Designing a nanobody against an HPA2-related acetyltransferase

This site mixes exposed hydrophobic side chains with charged groups and open backbone, so a binder must cover the greasy patches without burying polar atoms unpartnered. The target belongs to the family of histone acetyltransferase HPA2 and related acetyltransferases.

Target sequence: MEFRVAEYADFQSVAQLHAESWQTAYKGIMRQSYLDETVLEDKQLIWQTRLLNPPFSQHVLVAEEDGKLLGFICLFGNHNVDYGTIIDNLHVTPEAQRRGIAKQLIIQAVKWAEKFYPDNGVFLEVLADNANAIKFYEALGGNRELKQRMESPCGKYLDEYLYTWKRPAELSEGCNVLA

Starting nanobody: EVQLVESGGGLVQPGGSLRLSCAASGFTFSGYADYWVRQAPGKGLEWVATIRQASGSTYYVDSVKGRFTISRDNAKKSLYLQMNSLRAEDTAVYYCAREVSESMSGNYGSLSGLYRGQGTLVTVSS

Every structure and every effect on binding here is a computational judgment, not a measurement. Numbering runs sequentially along each chain rather than by an antibody scheme, and CDR1 to CDR3 are the nanobody's variable loops. All mutations are in the binder, and each mutant is compared with the parent, the best design so far.

1. In the Leu114→Val mutant, predicted recognition of the target is poorer. In the parent, this CDR3 leucine rests against Asp42 and Leu45 on a target helix. Valine is one carbon shorter and branches nearer the backbone, so it may fit that surface less well. The mutant cannot be placed reliably on the target, leaving its contacts unknown, and the parent stays.

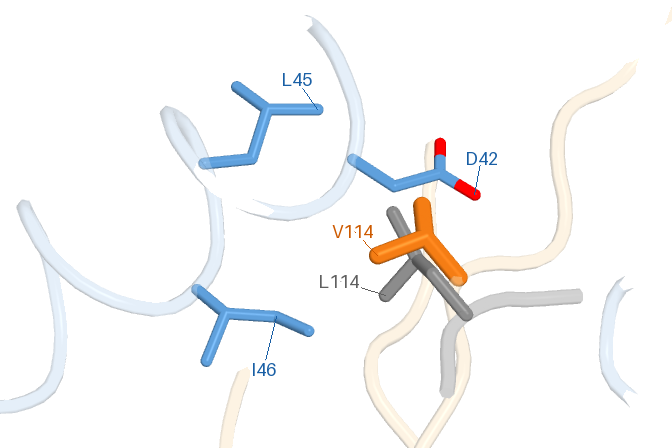
Leu114→Val beside target Asp42, Leu45 and Ile46, with the old side chain gray, the new one orange and target residues blue. Throughout, dashed lines are the polar contacts of just the one model drawn; only those that persist from model to model count as bonds in the text.

2. With Thr50→Asn/Leu111→Ile, the binder's modelled hold is about unchanged. In CDR2, Thr50 only grazes target Thr49, and asparagine finds no steady partner. In CDR3, Ile111 keeps much of the leucine's packing, trading target Tyr26 and Met30 for Met150 and Pro153. That patch seems to accept another aliphatic shape, although three hydrogen bonds disappear elsewhere in the loop. Neither mutation is kept.

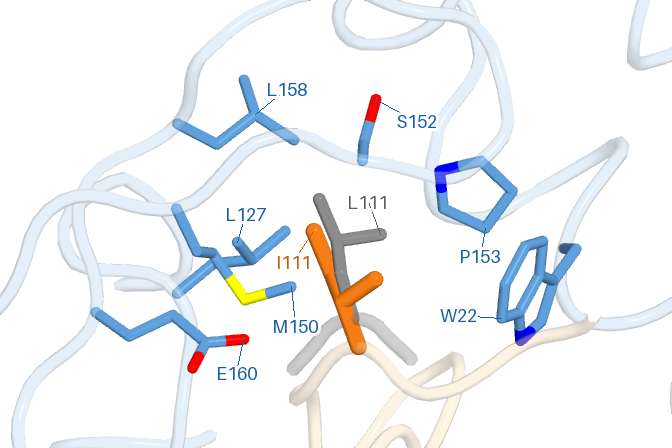
Leu111→Ile among target residues including Trp22, Leu127, Met150 and Pro153.

3. When Leu114→His is applied, binding is expected to weaken. A flat, polar ring replaces the aliphatic group lying on target Asp42 and Leu45, and no dependable binding geometry emerges. Together with valine, this suggests that the helix favors both the shape and the hydrophobicity of leucine, which is retained.

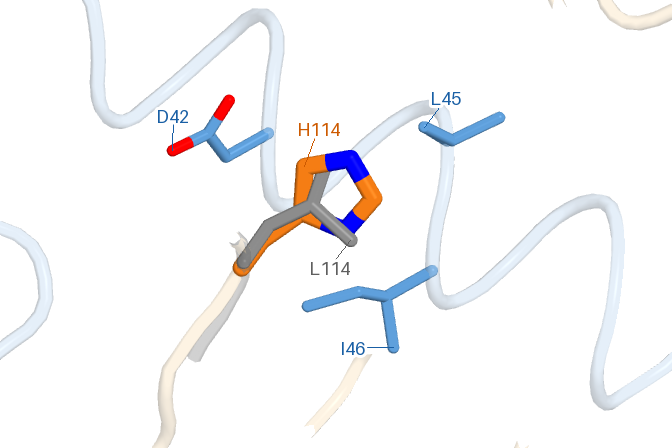
Leu114→His next to target Asp42, Leu45 and Ile46.

4. In the Tyr32→Asn/Tyr115→Val mutant, computed recognition is poorer. Tyr32 in CDR1 lies against target Arg50, Phe76 and His79 and hydrogen-bonds to Asp88. Tyr115 in CDR3 covers target Glu151, Ser152 and Pro153, bonding to the Glu151 backbone. The smaller replacements probably give up packing, but the mutant's placement is uncertain and neither can be blamed alone. Both tyrosines stay.

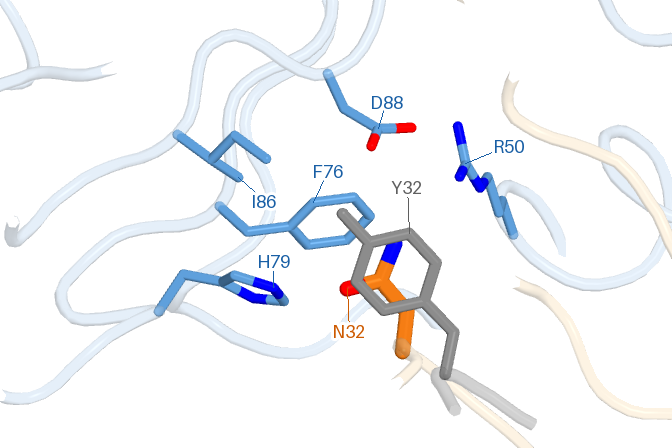
Tyr32→Asn with target Arg50, Phe76, His79, Ile86 and Asp88.

5. With Gly106→Phe/Leu114→Arg, the predicted hold loosens sharply. The backbone of Gly106 in CDR3 hydrogen-bonds to target Tyr26, Leu90 and His91, an arrangement that a bulky ring could disturb. Arginine, despite the nearby target Asp42, may be a poor substitute for leucine against target Leu45. With no trustworthy complex and two simultaneous changes, these remain possibilities, and the parent stands.

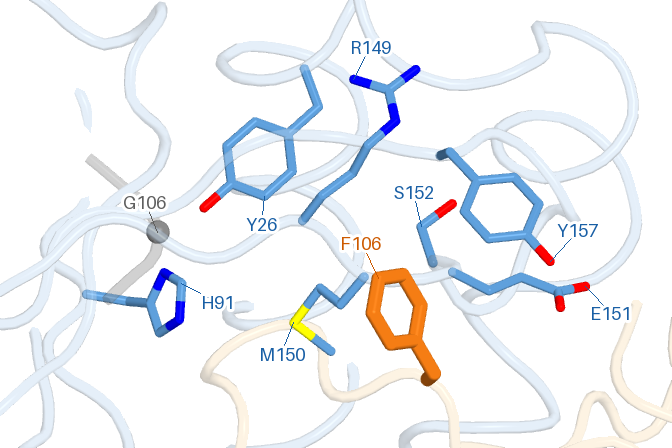
Gly106→Phe, with the mutant laid onto the parent's pose, near target residues including Tyr26, His91 and Met150.

6. When Ser103→Gln/Leu114→Ile is applied, the modelled interaction weakens. Ser103 in CDR3 fits against target Ile86, Leu124 and Glu125 and bonds to the Glu125 backbone, where glutamine may be too long. Isoleucine, branched like valine, may sit awkwardly on target Leu45. The new contacts are unresolved and either mutation could be responsible, so both are dropped.

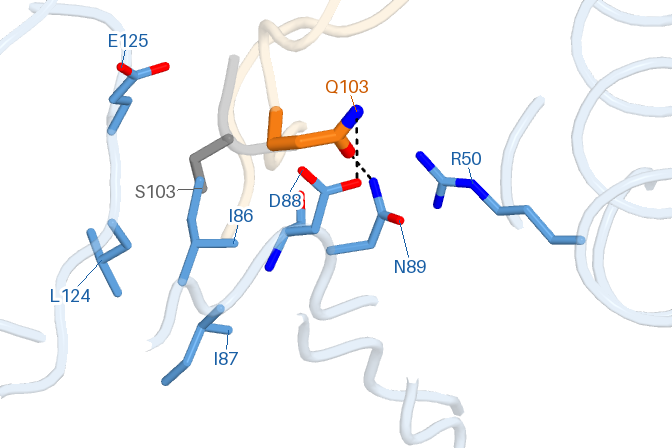
Ser103→Gln among target residues including Ile86, Asp88, Leu124 and Glu125.

7. In the Tyr35→Asn mutant, predicted recognition is far poorer. This CDR1 tyrosine lies across target Leu45 and Thr49 and hydrogen-bonds to the threonine. Asparagine can also form hydrogen bonds, but probably lacks the reach and the broad surface to do either job here. The mutant finds no convincing orientation, and Tyr35 remains.

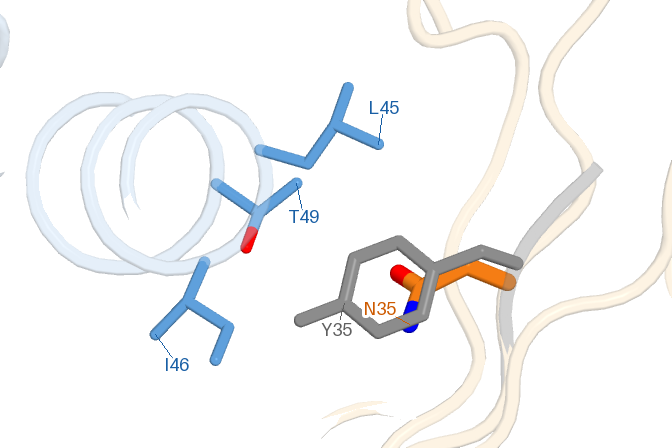
Tyr35→Asn facing target Leu45, Ile46 and Thr49.

8. With Glu99→Asp/Leu111→Met, the computed hold tightens. In CDR3, the shorter Asp99 preserves the salt bridge to target Arg50 and the packing against Ile46. Met111 still meets target Leu127, Ser152 and Leu158, but leaves Trp22, Tyr26 and Met30. Elsewhere, binder Tyr32 switches its hydrogen bond from target Asp88 to Gln58, binder Ser112 takes up Asp88, and binder Arg52 bonds to the backbone of target Leu52. A shorter acid and a flexible methionine may let the interface resettle, though their contributions cannot be separated. This mutant becomes the parent.

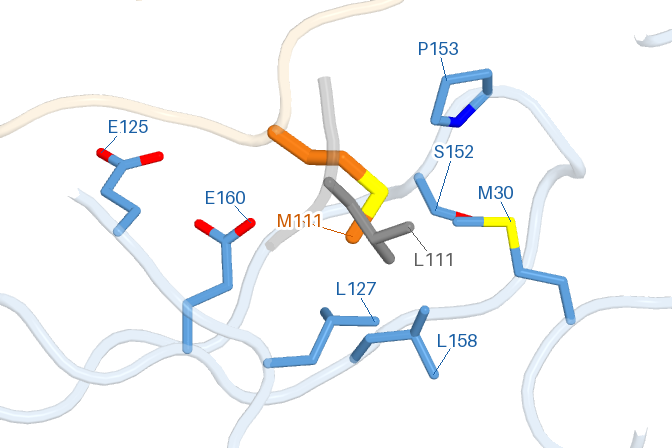
Leu111→Met among target residues including Met30, Leu127, Ser152 and Leu158.

9. When Tyr32→Ile is applied, binding is expected to persist about unchanged. Isoleucine keeps contact with target Phe76 but loses the tyrosine's packing against Arg50 and its hydrogen bond to Gln58. Binder Tyr35, Trp47 and Arg52 adjust their contacts too. Hydrophobic cover of target Phe76 may be enough, or those adjustments may compensate. The parent keeps its tyrosine.

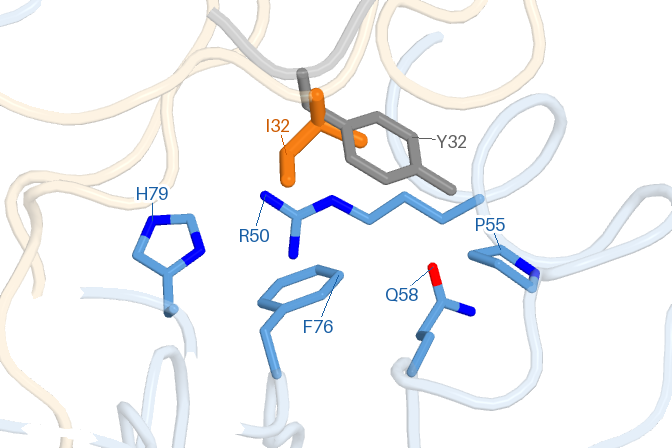
Tyr32→Ile with target Arg50, Pro55, Gln58, Phe76 and His79.

10. In the Tyr108→Gly mutant, predicted recognition is better. In the current parent, this CDR3 tyrosine lies on target Leu146 and Leu162, whereas glycine merely brushes Gln148 and Arg149. The binder shifts, and its Met104 takes over both leucines while gaining a backbone hydrogen bond to target Glu125. Binder Trp47 loses contact with target Thr49. Removing the ring plausibly frees the loop to seat a better-fitting side chain. Gly108 is carried forward.

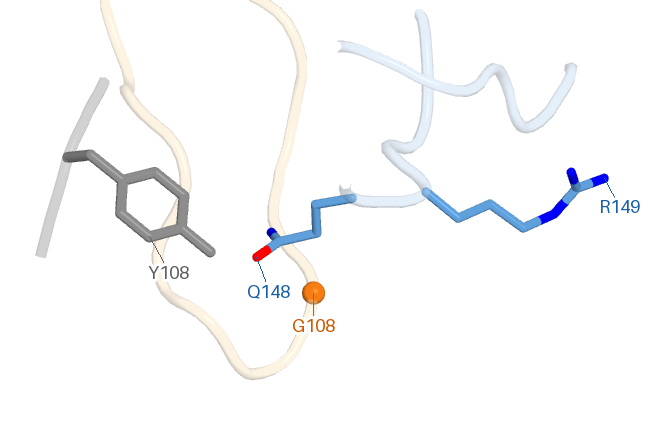
Tyr108→Gly near target Gln148 and Arg149, with the old binder laid onto the new pose.

11. With Gly113→Glu, the modelled hold loosens greatly. Gly113 in CDR3 makes only glancing contact with target Ile46 and Pro153, but light contact need not mean spare room. Glutamate could crowd the interface, strain the loop or repel nearby target Asp88. No reliable structure distinguishes these explanations, and glycine stays.

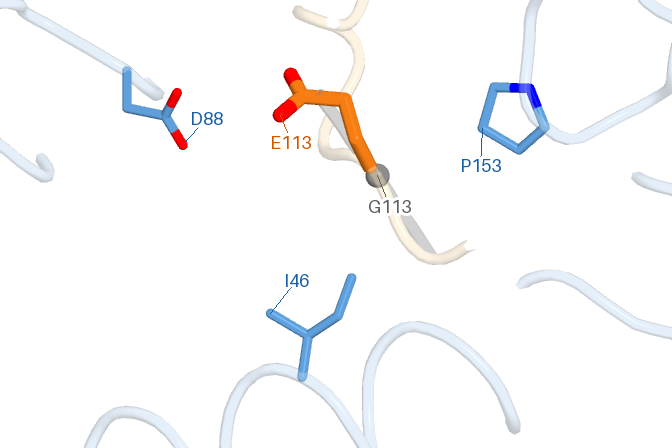
Gly113→Glu with target Ile46, Asp88 and Pro153.

12. When Tyr59→Arg is applied, binding is predicted to weaken severely. The CDR2 tyrosine rests on target Leu52, and a flexible, charged arginine probably covers that hydrophobic side chain less well. The mutant's position is uncertain, and this one contact hardly explains so large a loss. The parent is unchanged.

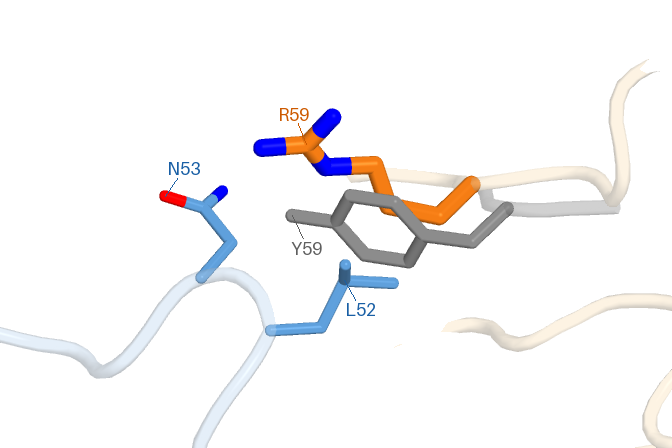
Tyr59→Arg beside target Leu52 and Asn53.

13. In the Ser110→Asn mutant, computed recognition is better. Serine and asparagine alike only skim target Met150 and Glu151 from this CDR3 position. Framework Trp47 of the binder regains its contact with target Thr49, so the benefit may be indirect; the local contacts do not explain it. Asn110 joins the parent.

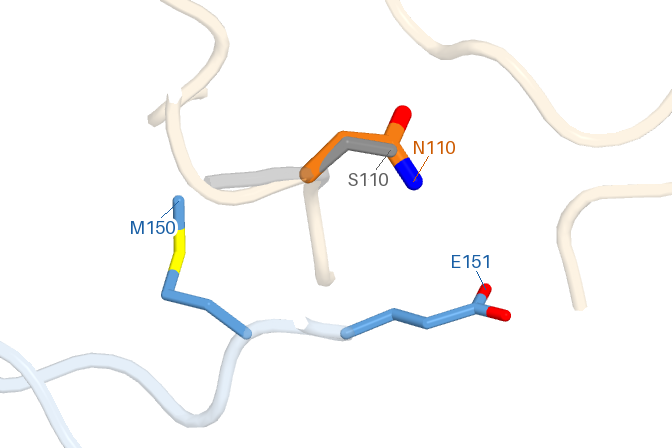
Ser110→Asn next to target Met150 and Glu151.

14. With Glu102→Ser, the predicted hold is about the same. Glu102 in CDR3 sits close to the like-charged target Glu125, while serine removes that pairing and lightly touches target His79. The repulsion may be small, perhaps because water screens it. The mutation is not adopted.

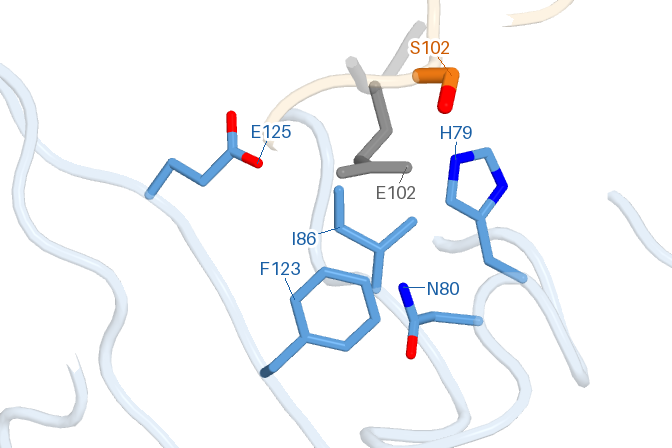
Glu102→Ser among target residues including His79, Phe123 and Glu125.

15. When Tyr32→Met/Tyr115→Asn is applied, binding is expected to weaken greatly. Binder Tyr32 now contacts target Arg50, Pro55, Gln58 and Phe76, while binder Tyr115 covers target Ser152 and Pro153 and bonds to the Glu151 backbone. The mutant has no well-defined placement. Since isoleucine is tolerated at position 32 in an earlier parent, suspicion falls on losing Tyr115, but no mutant isolates that change. The parent is retained.

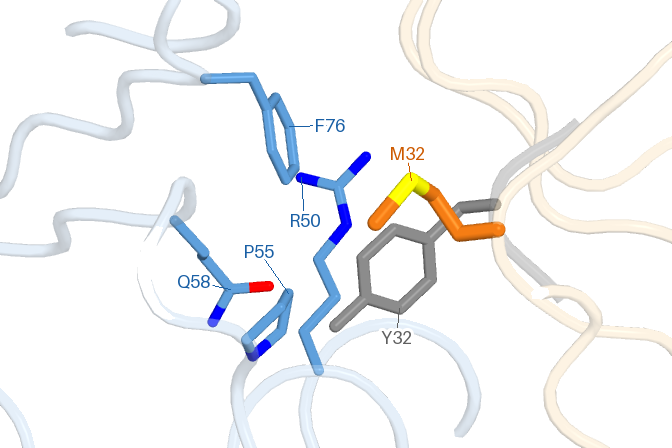
Tyr32→Met with target Arg50, Pro55, Gln58 and Phe76.

The best design overall is mutant 13, carrying Glu99→Asp/Tyr108→Gly/Ser110→Asn/Leu111→Met. It is predicted to bind far better than the starting nanobody, and its interface is modelled with confidence.

Final sequence: EVQLVESGGGLVQPGGSLRLSCAASGFTFSGYADYWVRQAPGKGLEWVATIRQASGSTYYVDSVKGRFTISRDNAKKSLYLQMNSLRAEDTAVYYCARDVSESMSGNGGNMSGLYRGQGTLVTVSS

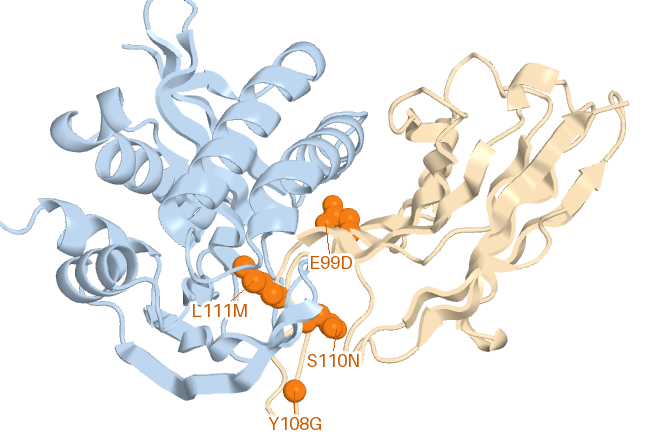
The final complex, with the target pale blue, the binder pale orange and the side chains that differ from the start as orange spheres.

Against this target, the predictions favor hydrophobic cover of the helix spanning Glu41 to Arg50, with partners for its charges. The binder supplies Leu114 against target Leu45, Tyr35 against target Thr49, and Tyr59 against the adjoining target Leu52. Binder Asp99 pairs with target Arg50, and binder Arg116 with target Glu41 and Asp42, although no mutant tests removing either charge.

In CDR3, the predictions favor flexible hydrophobic side chains with small residues nearby. Binder Met104 covers target Leu146 and Leu162 once position 108 is glycine. In the final complex, binder Met111, introduced together with Asp99, reaches target Trp22, Tyr26, Met30 and Leu127, and the loop's backbone bonds to target Glu125, Gln148 and Glu151. Asparagine is preferred to serine at binder position 110 for unclear reasons, while position 32 tolerates isoleucine and position 102 serine.

The predictions argue against a short polar residue at binder position 35, arginine at 59, glutamate at 113, and valine or histidine at 114. Every mutant lacking Leu114 or Tyr115 fares worse, though the evidence for Tyr115 comes only from paired mutations.